User: A lone tryptophan sits at the edge of an acidic site on my target, an HTH arsR-type domain-containing protein from Bacillota. How does my antibody Fv meet that site?

Target: MTIEYKTYAKCLKVLSDETRLEIMDLLSEGEMCACALLDQFSITQPTLSYHMKMMKDCGLVDSRKDGIWVKYSVNHEKLDELKDFFQTMAKQSTTV

Starting Fv: VH: QVQLQQSGPRLVRPSQTLSLTCAISGDSISIRVNFWSWIRQSPSRGLEWLGRTFYRSSWRNEYAVSVKSRITVNPDTSRNQFTLQLNSVTPEDTALYYCARFKLGDGMSAFDYWGQGTLVTVSS VL: QSALTQPASVSGSPGQSITISCTGTSSVGVDIDSVTWYQQHPDKAPKVLLYYVSTRASGVSSRFSGSKSGNTASLTISGLQAEDQADYHCSSRGSKGIRVFGGGTKLTVL

Advisor: Heavy Arg32 pairs with target Asp25 and Glu29, heavy Leu104 rests among target Leu26, Met32, Ala36 and Gln40, and light Tyr52 lies against target Cys35 and Trp69. Numbering is sequential along each chain. All structures and binding effects here are computed, and only experiments could confirm them.

User: Tell me what heavy Ile31Tyr, Arg60Thr, Phe102Arg and Asp106Tyr do to affinity.

Advisor: They lower predicted affinity. Heavy Arg60 and Asp106 form salt bridges with target Glu22 and Lys71, which neutral replacements cannot keep. That may explain the loss, but this candidate has no reliable pose.

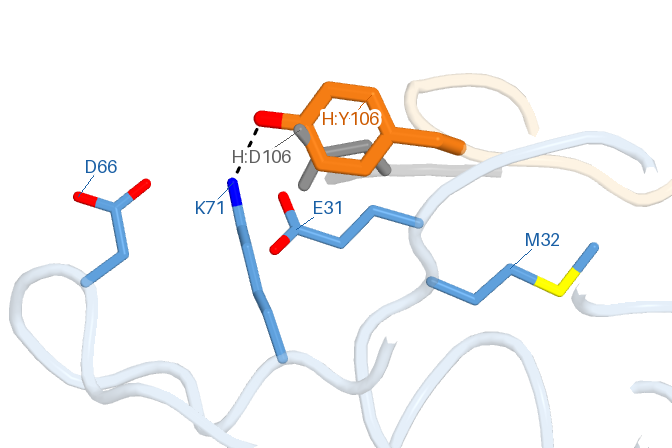
Heavy Asp106Tyr near target Glu31 and Lys71, with the old side chain gray, the new one orange and target residues blue. In every panel, a dashed line is a polar contact in that particular model; the discussion ignores those that don't recur across predictions.

User: How do heavy Ser109Gly and light Arg93Tyr change affinity?

Advisor: They probably lower it, by prediction. Heavy Ser109 hydrogen-bonds to target Asp39, and light Arg93 lies against target Leu38 and Asp39. The new contacts are uncertain, but removing a hydroxyl and a positive charge plausibly leaves that aspartate less well partnered.

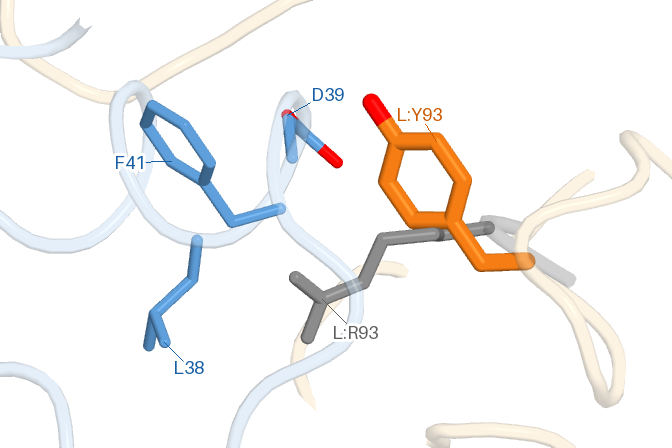
Light Arg93Tyr, overlaid on the earlier pose, near target Leu38 and Asp39.

User: Before I order heavy Ile31Glu with Val33Phe, does the pair hurt binding?

Advisor: Yes, predicted binding suffers. Heavy Ile31 grazes target Glu29, while heavy Val33 sits against target Glu29 and Met32. Charge repulsion or crowding could be responsible, though the candidate cannot be placed with confidence.

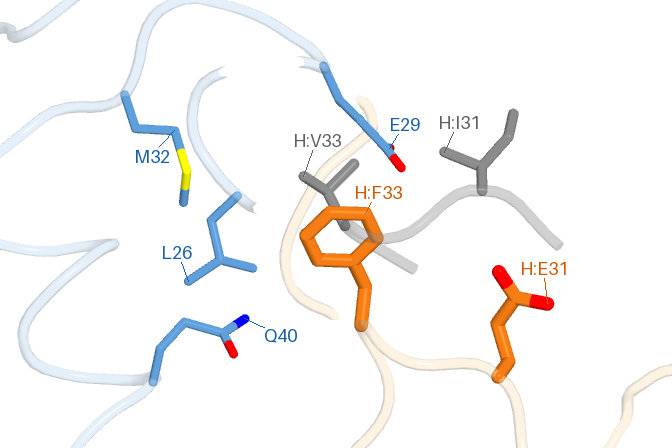
Heavy Val33Phe and Ile31Glu near target Glu29 and Met32.

User: Evaluate the effect of heavy Leu104Ile and Ser109Lys on affinity.

Advisor: Computed affinity decreases. Isoleucine branches earlier than leucine, which may disturb the fit around target Met32 and Ala36, and lysine may be too long for serine's place beside target Asp39. No dependable structure separates these possibilities.

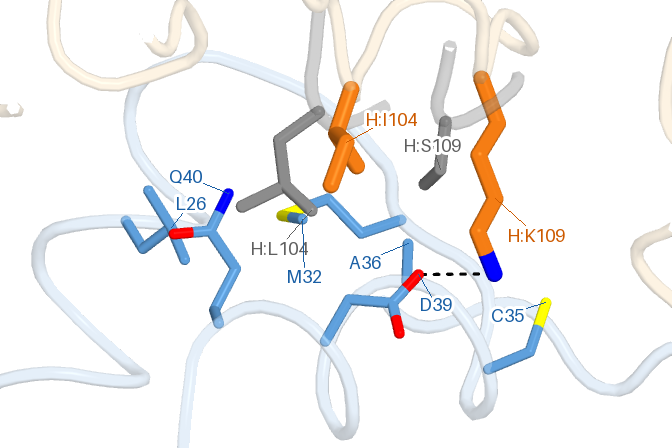
Heavy Leu104Ile and Ser109Lys near target Met32, Ala36 and Asp39.

User: What do heavy Ile31His and Arg56Tyr, plus light Thr55Ile and Gly97Asn, do to affinity?

Advisor: They lower modelled affinity. Heavy Arg56 gives up the charge that pairs it with target Glu22, whereas the other three positions start with little or no contact. That makes it a suspect, but the new arrangement is unresolved.

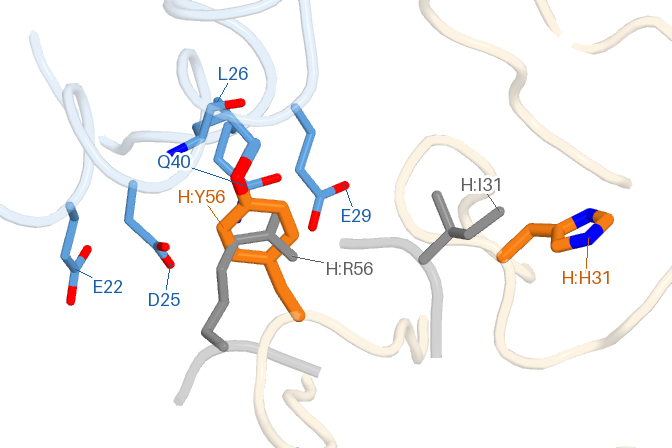
Heavy Arg56Tyr and Ile31His near target Glu22, Leu26 and Glu29.

User: How does affinity change with heavy Leu104Tyr and light Gly97Val?

Advisor: It is expected to fall. Heavy Leu104 occupies a largely nonpolar patch that may not accommodate a bigger ring with a hydroxyl. Light Gly97 has no lasting contact, though valine could strain its loop. Without a trustworthy pose, both ideas remain inferences.

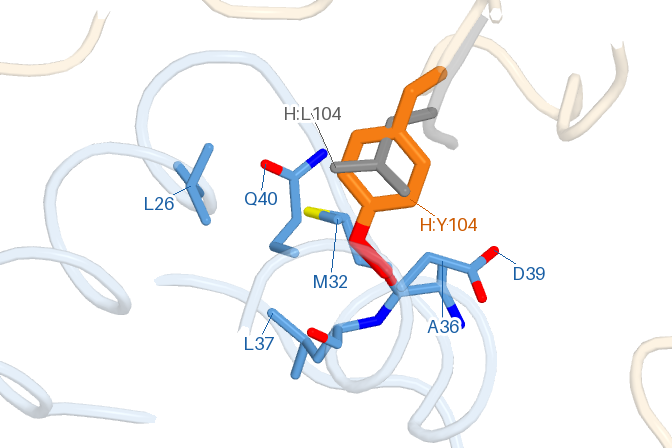
Heavy Leu104Tyr near target Leu26, Met32 and Ala36.

User: Would ordering heavy Met108Pro with light Lys96Ser cost me binding?

Advisor: No, predicted binding improves greatly, and this becomes the best design so far. Heavy Met108 has no stable contact, but proline settles against target Cys35 and Trp69. Its ring suits an aromatic neighbor and may stiffen CDR-H3. Light Ser96 makes a backbone hydrogen bond to target Ser42, which lysine only brushes.

Elsewhere, heavy Phe102 gains packing with target Asp39 and heavy Asp106 adds a backbone hydrogen bond to target Lys71, while light Arg93 loses its bond to the target Leu38 backbone. Neither swap can be credited alone.

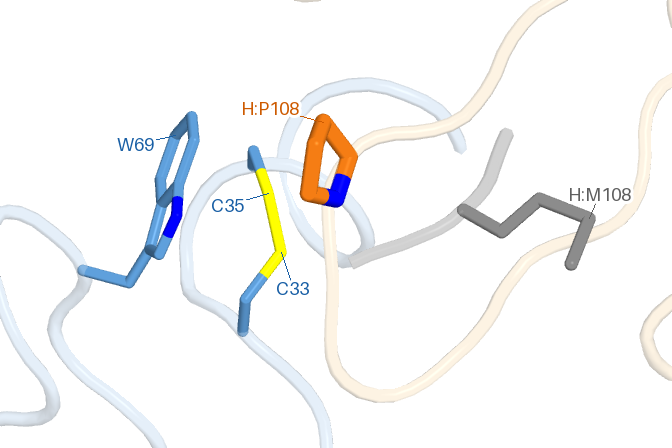
Heavy Met108Pro near target Cys35 and Trp69.

User: On that background, evaluate heavy Arg32Lys, Phe35Ile and Leu104Ile with light Ser96Gly.

Advisor: Predicted affinity decreases. Heavy Lys32 keeps the salt bridges, but heavy Ile35 scarcely reaches target Gln40, and heavy 104 shifts from target Ala36 to Met32 and Gln40. The bond from light 96 to target Ser42 disappears, as does heavy Pro108's packing, suggesting that CDR-H3 sits differently.

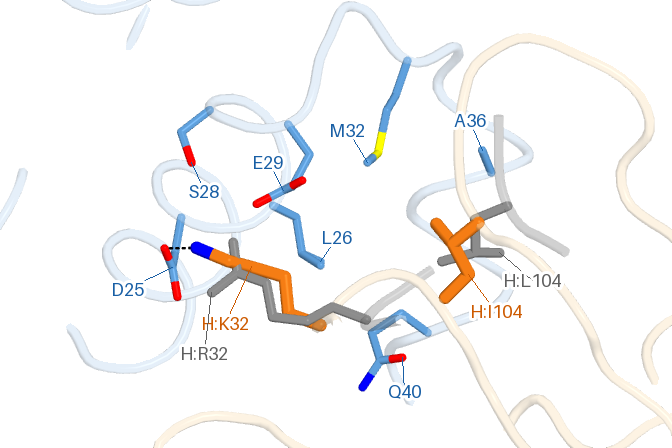
Heavy Arg32Lys and Leu104Ile near target Asp25, Glu29 and Met32.

User: Tell me what just heavy Arg32Lys and Phe35Ile do.

Advisor: They leave computed affinity about unchanged and are not kept. Lysine still pairs with target Asp25 and Glu29. Isoleucine loses most contact with target Gln40, but heavy Phe54 and Leu104 pick it up, perhaps compensating. The previous candidate's loss therefore seems to involve heavy Leu104Ile, light Ser96Gly or both.

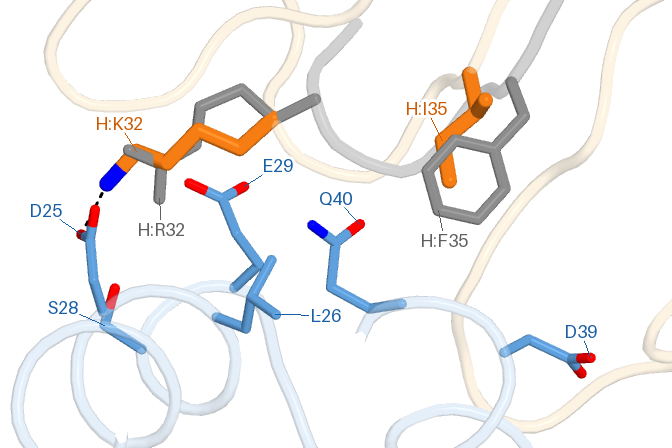
Heavy Arg32Lys and Phe35Ile near target Asp25, Glu29 and Gln40.

User: How do heavy Arg56Tyr and Pro108Gln change affinity?

Advisor: They are predicted to lower it. Tyrosine trades arginine's hydrogen bond with target Gln40 for bonds to target Asp25 and the Glu22 backbone. Glutamine loses proline's contact with target Cys35 and Trp69, and heavy Asp106 loses its backbone bond to target Lys71. The new polar contacts apparently do not make up the difference.

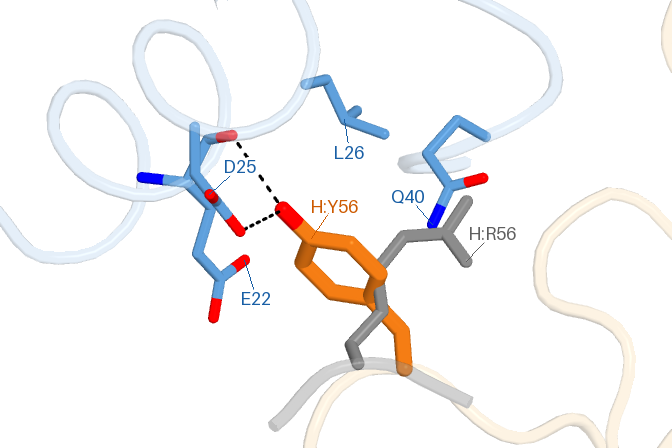
Heavy Arg56Tyr near target Glu22, Asp25 and Leu26.

User: Before heavy Arg32Glu and light Asp33Ser go on the order sheet, do they hurt binding?

Advisor: Yes, modelled binding suffers. Glutamate puts a negative charge beside target Asp25 and Glu29, replacing salt bridges with repulsion. Light 33 has no persistent contact either way, so the charge reversal is the likelier cause.

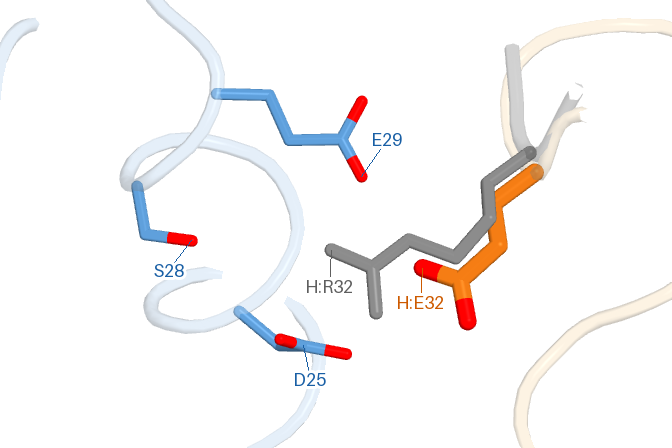
Heavy Arg32Glu near target Asp25 and Glu29.

User: Evaluate heavy Gly105Val together with light Arg93Ala.

Advisor: Predicted affinity decreases sharply. Heavy Gly105 skims target Glu31, Met32, Cys33 and Ala36, where a side chain may not fit. Alanine cannot keep light Arg93's salt bridge with target Asp39. Either could matter, and no reliable pose emerges.

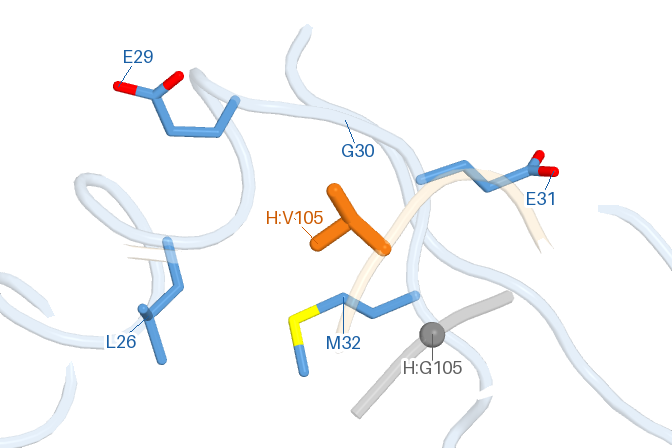
Heavy Gly105Val near target Glu31 and Met32.

User: Tell me what heavy Arg32Lys and Gly107Arg do to affinity.

Advisor: They raise predicted affinity, and both carry forward. Lysine retains the bridges to target Asp25 and Glu29 and adds contact with target Leu26. Heavy Arg107, like the glycine, only grazes target Cys33 and Cys35. Extra positive charge may suit this acidic site, but the contacts do not clearly explain the gain.

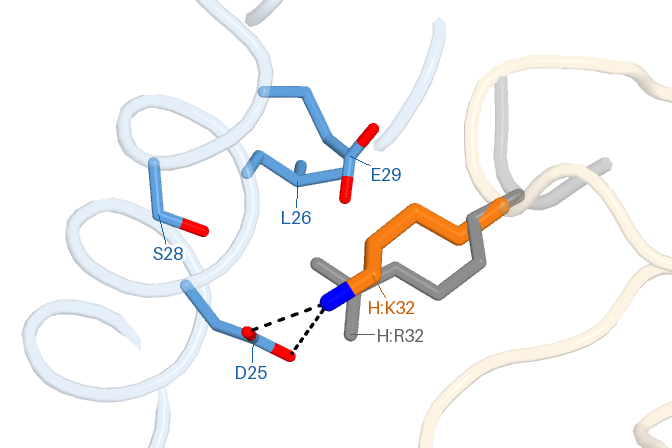
Heavy Arg32Lys near target Asp25, Leu26 and Glu29.

User: How do heavy Pro108Ile and light Arg99His change affinity?

Advisor: They are expected to lower it greatly. The candidate gives up the proline against target Cys35 and Trp69, and mostly neutral histidine is a poor substitute in the salt bridge with target Asp39. Its placement is uncertain, so both explanations are tentative.

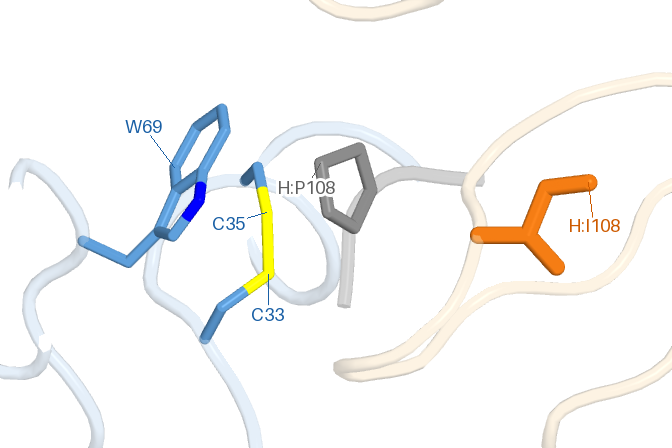
Heavy Pro108Ile, overlaid on the earlier pose, near target Cys35 and Trp69.

User: If I order heavy Val33Leu and Leu104Phe with light Ser96Gly and Gly97Pro, does binding suffer?

Advisor: Yes, predicted binding suffers badly. Heavy 33 leaves target Glu29 and Met32 for a backbone bond to target Gln40, and heavy 104 moves from target Ala36 to Met32. Light Pro97 meets target Ser42, but the backbone bonds to target Ser42, Cys33 and Lys71 vanish. The bulky phenylalanine may displace CDR-H3, though it is not tested alone.

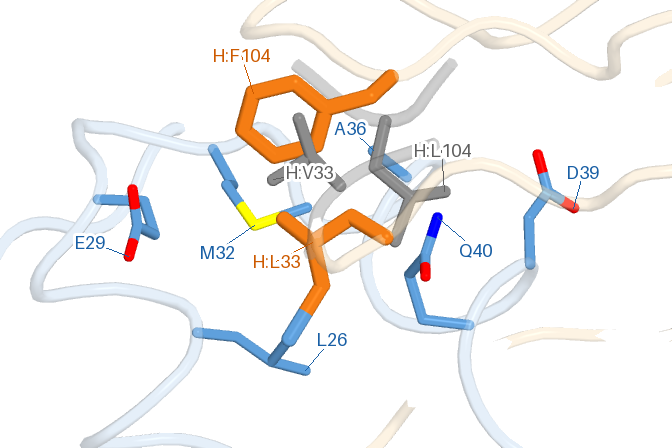
Heavy Leu104Phe and Val33Leu near target Met32, Ala36 and Gln40.

User: Evaluate the effect of heavy Lys32Arg and light Arg93Ile.

Advisor: Computed affinity decreases steeply. Heavy Arg32 keeps the salt bridges and adds a hydrogen bond to target Ser28. Light Ile93 still touches target Asp39 but loses the charge pairing and the contact with target Leu38. Since arginine serves well at heavy 32 earlier, the light swap is the stronger suspect.

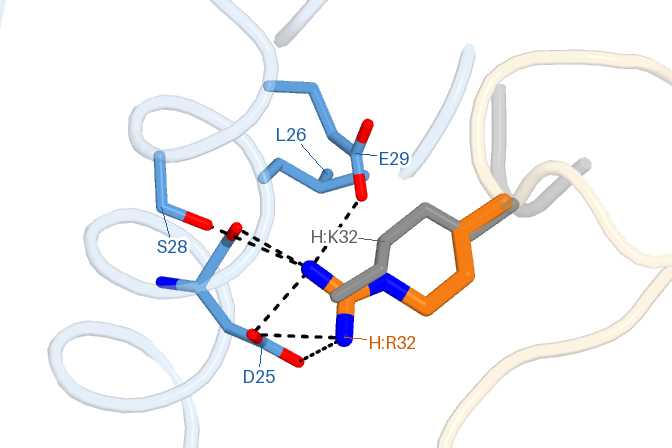
Heavy Lys32Arg near target Asp25, Ser28 and Glu29.

User: What do heavy Val33Leu, Phe54Tyr and Trp59Phe, plus light Val30Glu, do to affinity?

Advisor: They raise modelled affinity, making this the best design so far. Heavy Leu33 keeps valine's contacts with target Glu29 and Met32, and heavy Leu104 now also reaches that methionine, perhaps tightening the nonpolar fit. Heavy 54 still just brushes target Gln40, and heavy 59 and light 30 still lack steady contacts, so the source of the gain is unclear.

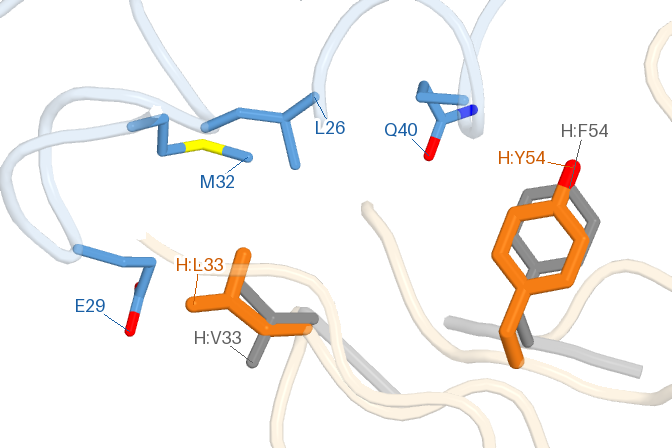
Heavy Val33Leu and Phe54Tyr near target Met32 and Gln40.

User: How do heavy Leu33Val, Phe35Ile and Tyr54Phe with light Glu30Val change affinity?

Advisor: They probably leave predicted affinity unchanged, so the best design so far stands. Heavy Val33 touches the same residues as leucine. Heavy Ile35 loosens contact with target Gln40, while heavy Arg52 gains bonds to the target backbone at Asp39 and Gln40. The three reverted swaps look dispensable here, unless those new bonds mask a loss.

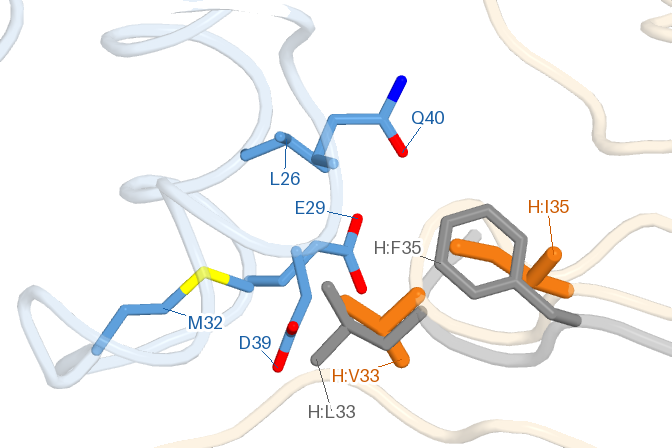
Heavy Leu33Val and Phe35Ile near target Met32 and Gln40.

User: Which design is best overall?

Advisor: The one carrying heavy Arg32Lys, Val33Leu, Phe54Tyr, Trp59Phe, Gly107Arg and Met108Pro, with light Val30Glu and Lys96Ser. It is predicted to bind far better than the start, with a confidently modelled interface.

Its sequence: VH: QVQLQQSGPRLVRPSQTLSLTCAISGDSISIKLNFWSWIRQSPSRGLEWLGRTYYRSSFRNEYAVSVKSRITVNPDTSRNQFTLQLNSVTPEDTALYYCARFKLGDRPSAFDYWGQGTLVTVSS VL: QSALTQPASVSGSPGQSITISCTGTSSVGEDIDSVTWYQQHPDKAPKVLLYYVSTRASGVSSRFSGSKSGNTASLTISGLQAEDQADYHCSSRGSSGIRVFGGGTKLTVL

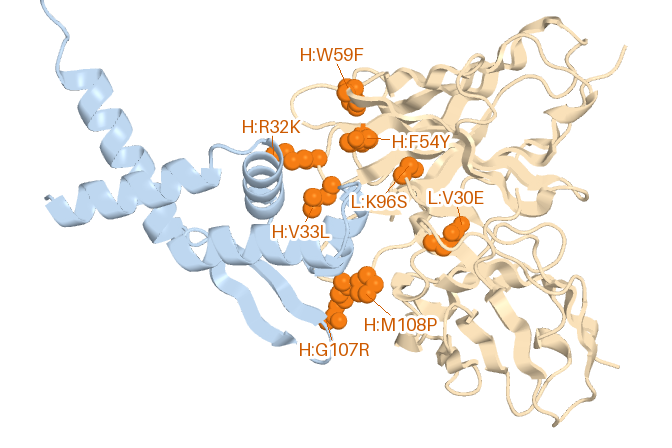
The final complex, with the target pale blue, the binder pale orange and side chains that differ from the start as orange spheres.

User: What does this target want from a binder?

Advisor: The predictions favor positive side chains facing its acids: lysine or arginine at heavy 32 for target Asp25 and Glu29, heavy Arg60 for target Glu22, and light Arg93 and Arg99 for target Asp39. Heavy Asp106 supplies the opposite pairing with target Lys71.

They also favor close nonpolar packing, with heavy Pro108 and light Tyr52 against target Cys35 and Trp69, heavy Leu104 against target Met32 and Ala36, and leucine or valine at heavy 33. Small residues at heavy Gly105 and light Ser96 make backbone hydrogen bonds to target Cys33 and Ser42. Heavy 35 appears to tolerate either phenylalanine or isoleucine.

Because the swaps come in groups, the cautions are inferences. The predictions argue against an acid at heavy 32, removing the arginines around target Asp39, replacing heavy Pro108, or adding bulk or early branching at heavy 104 and 105.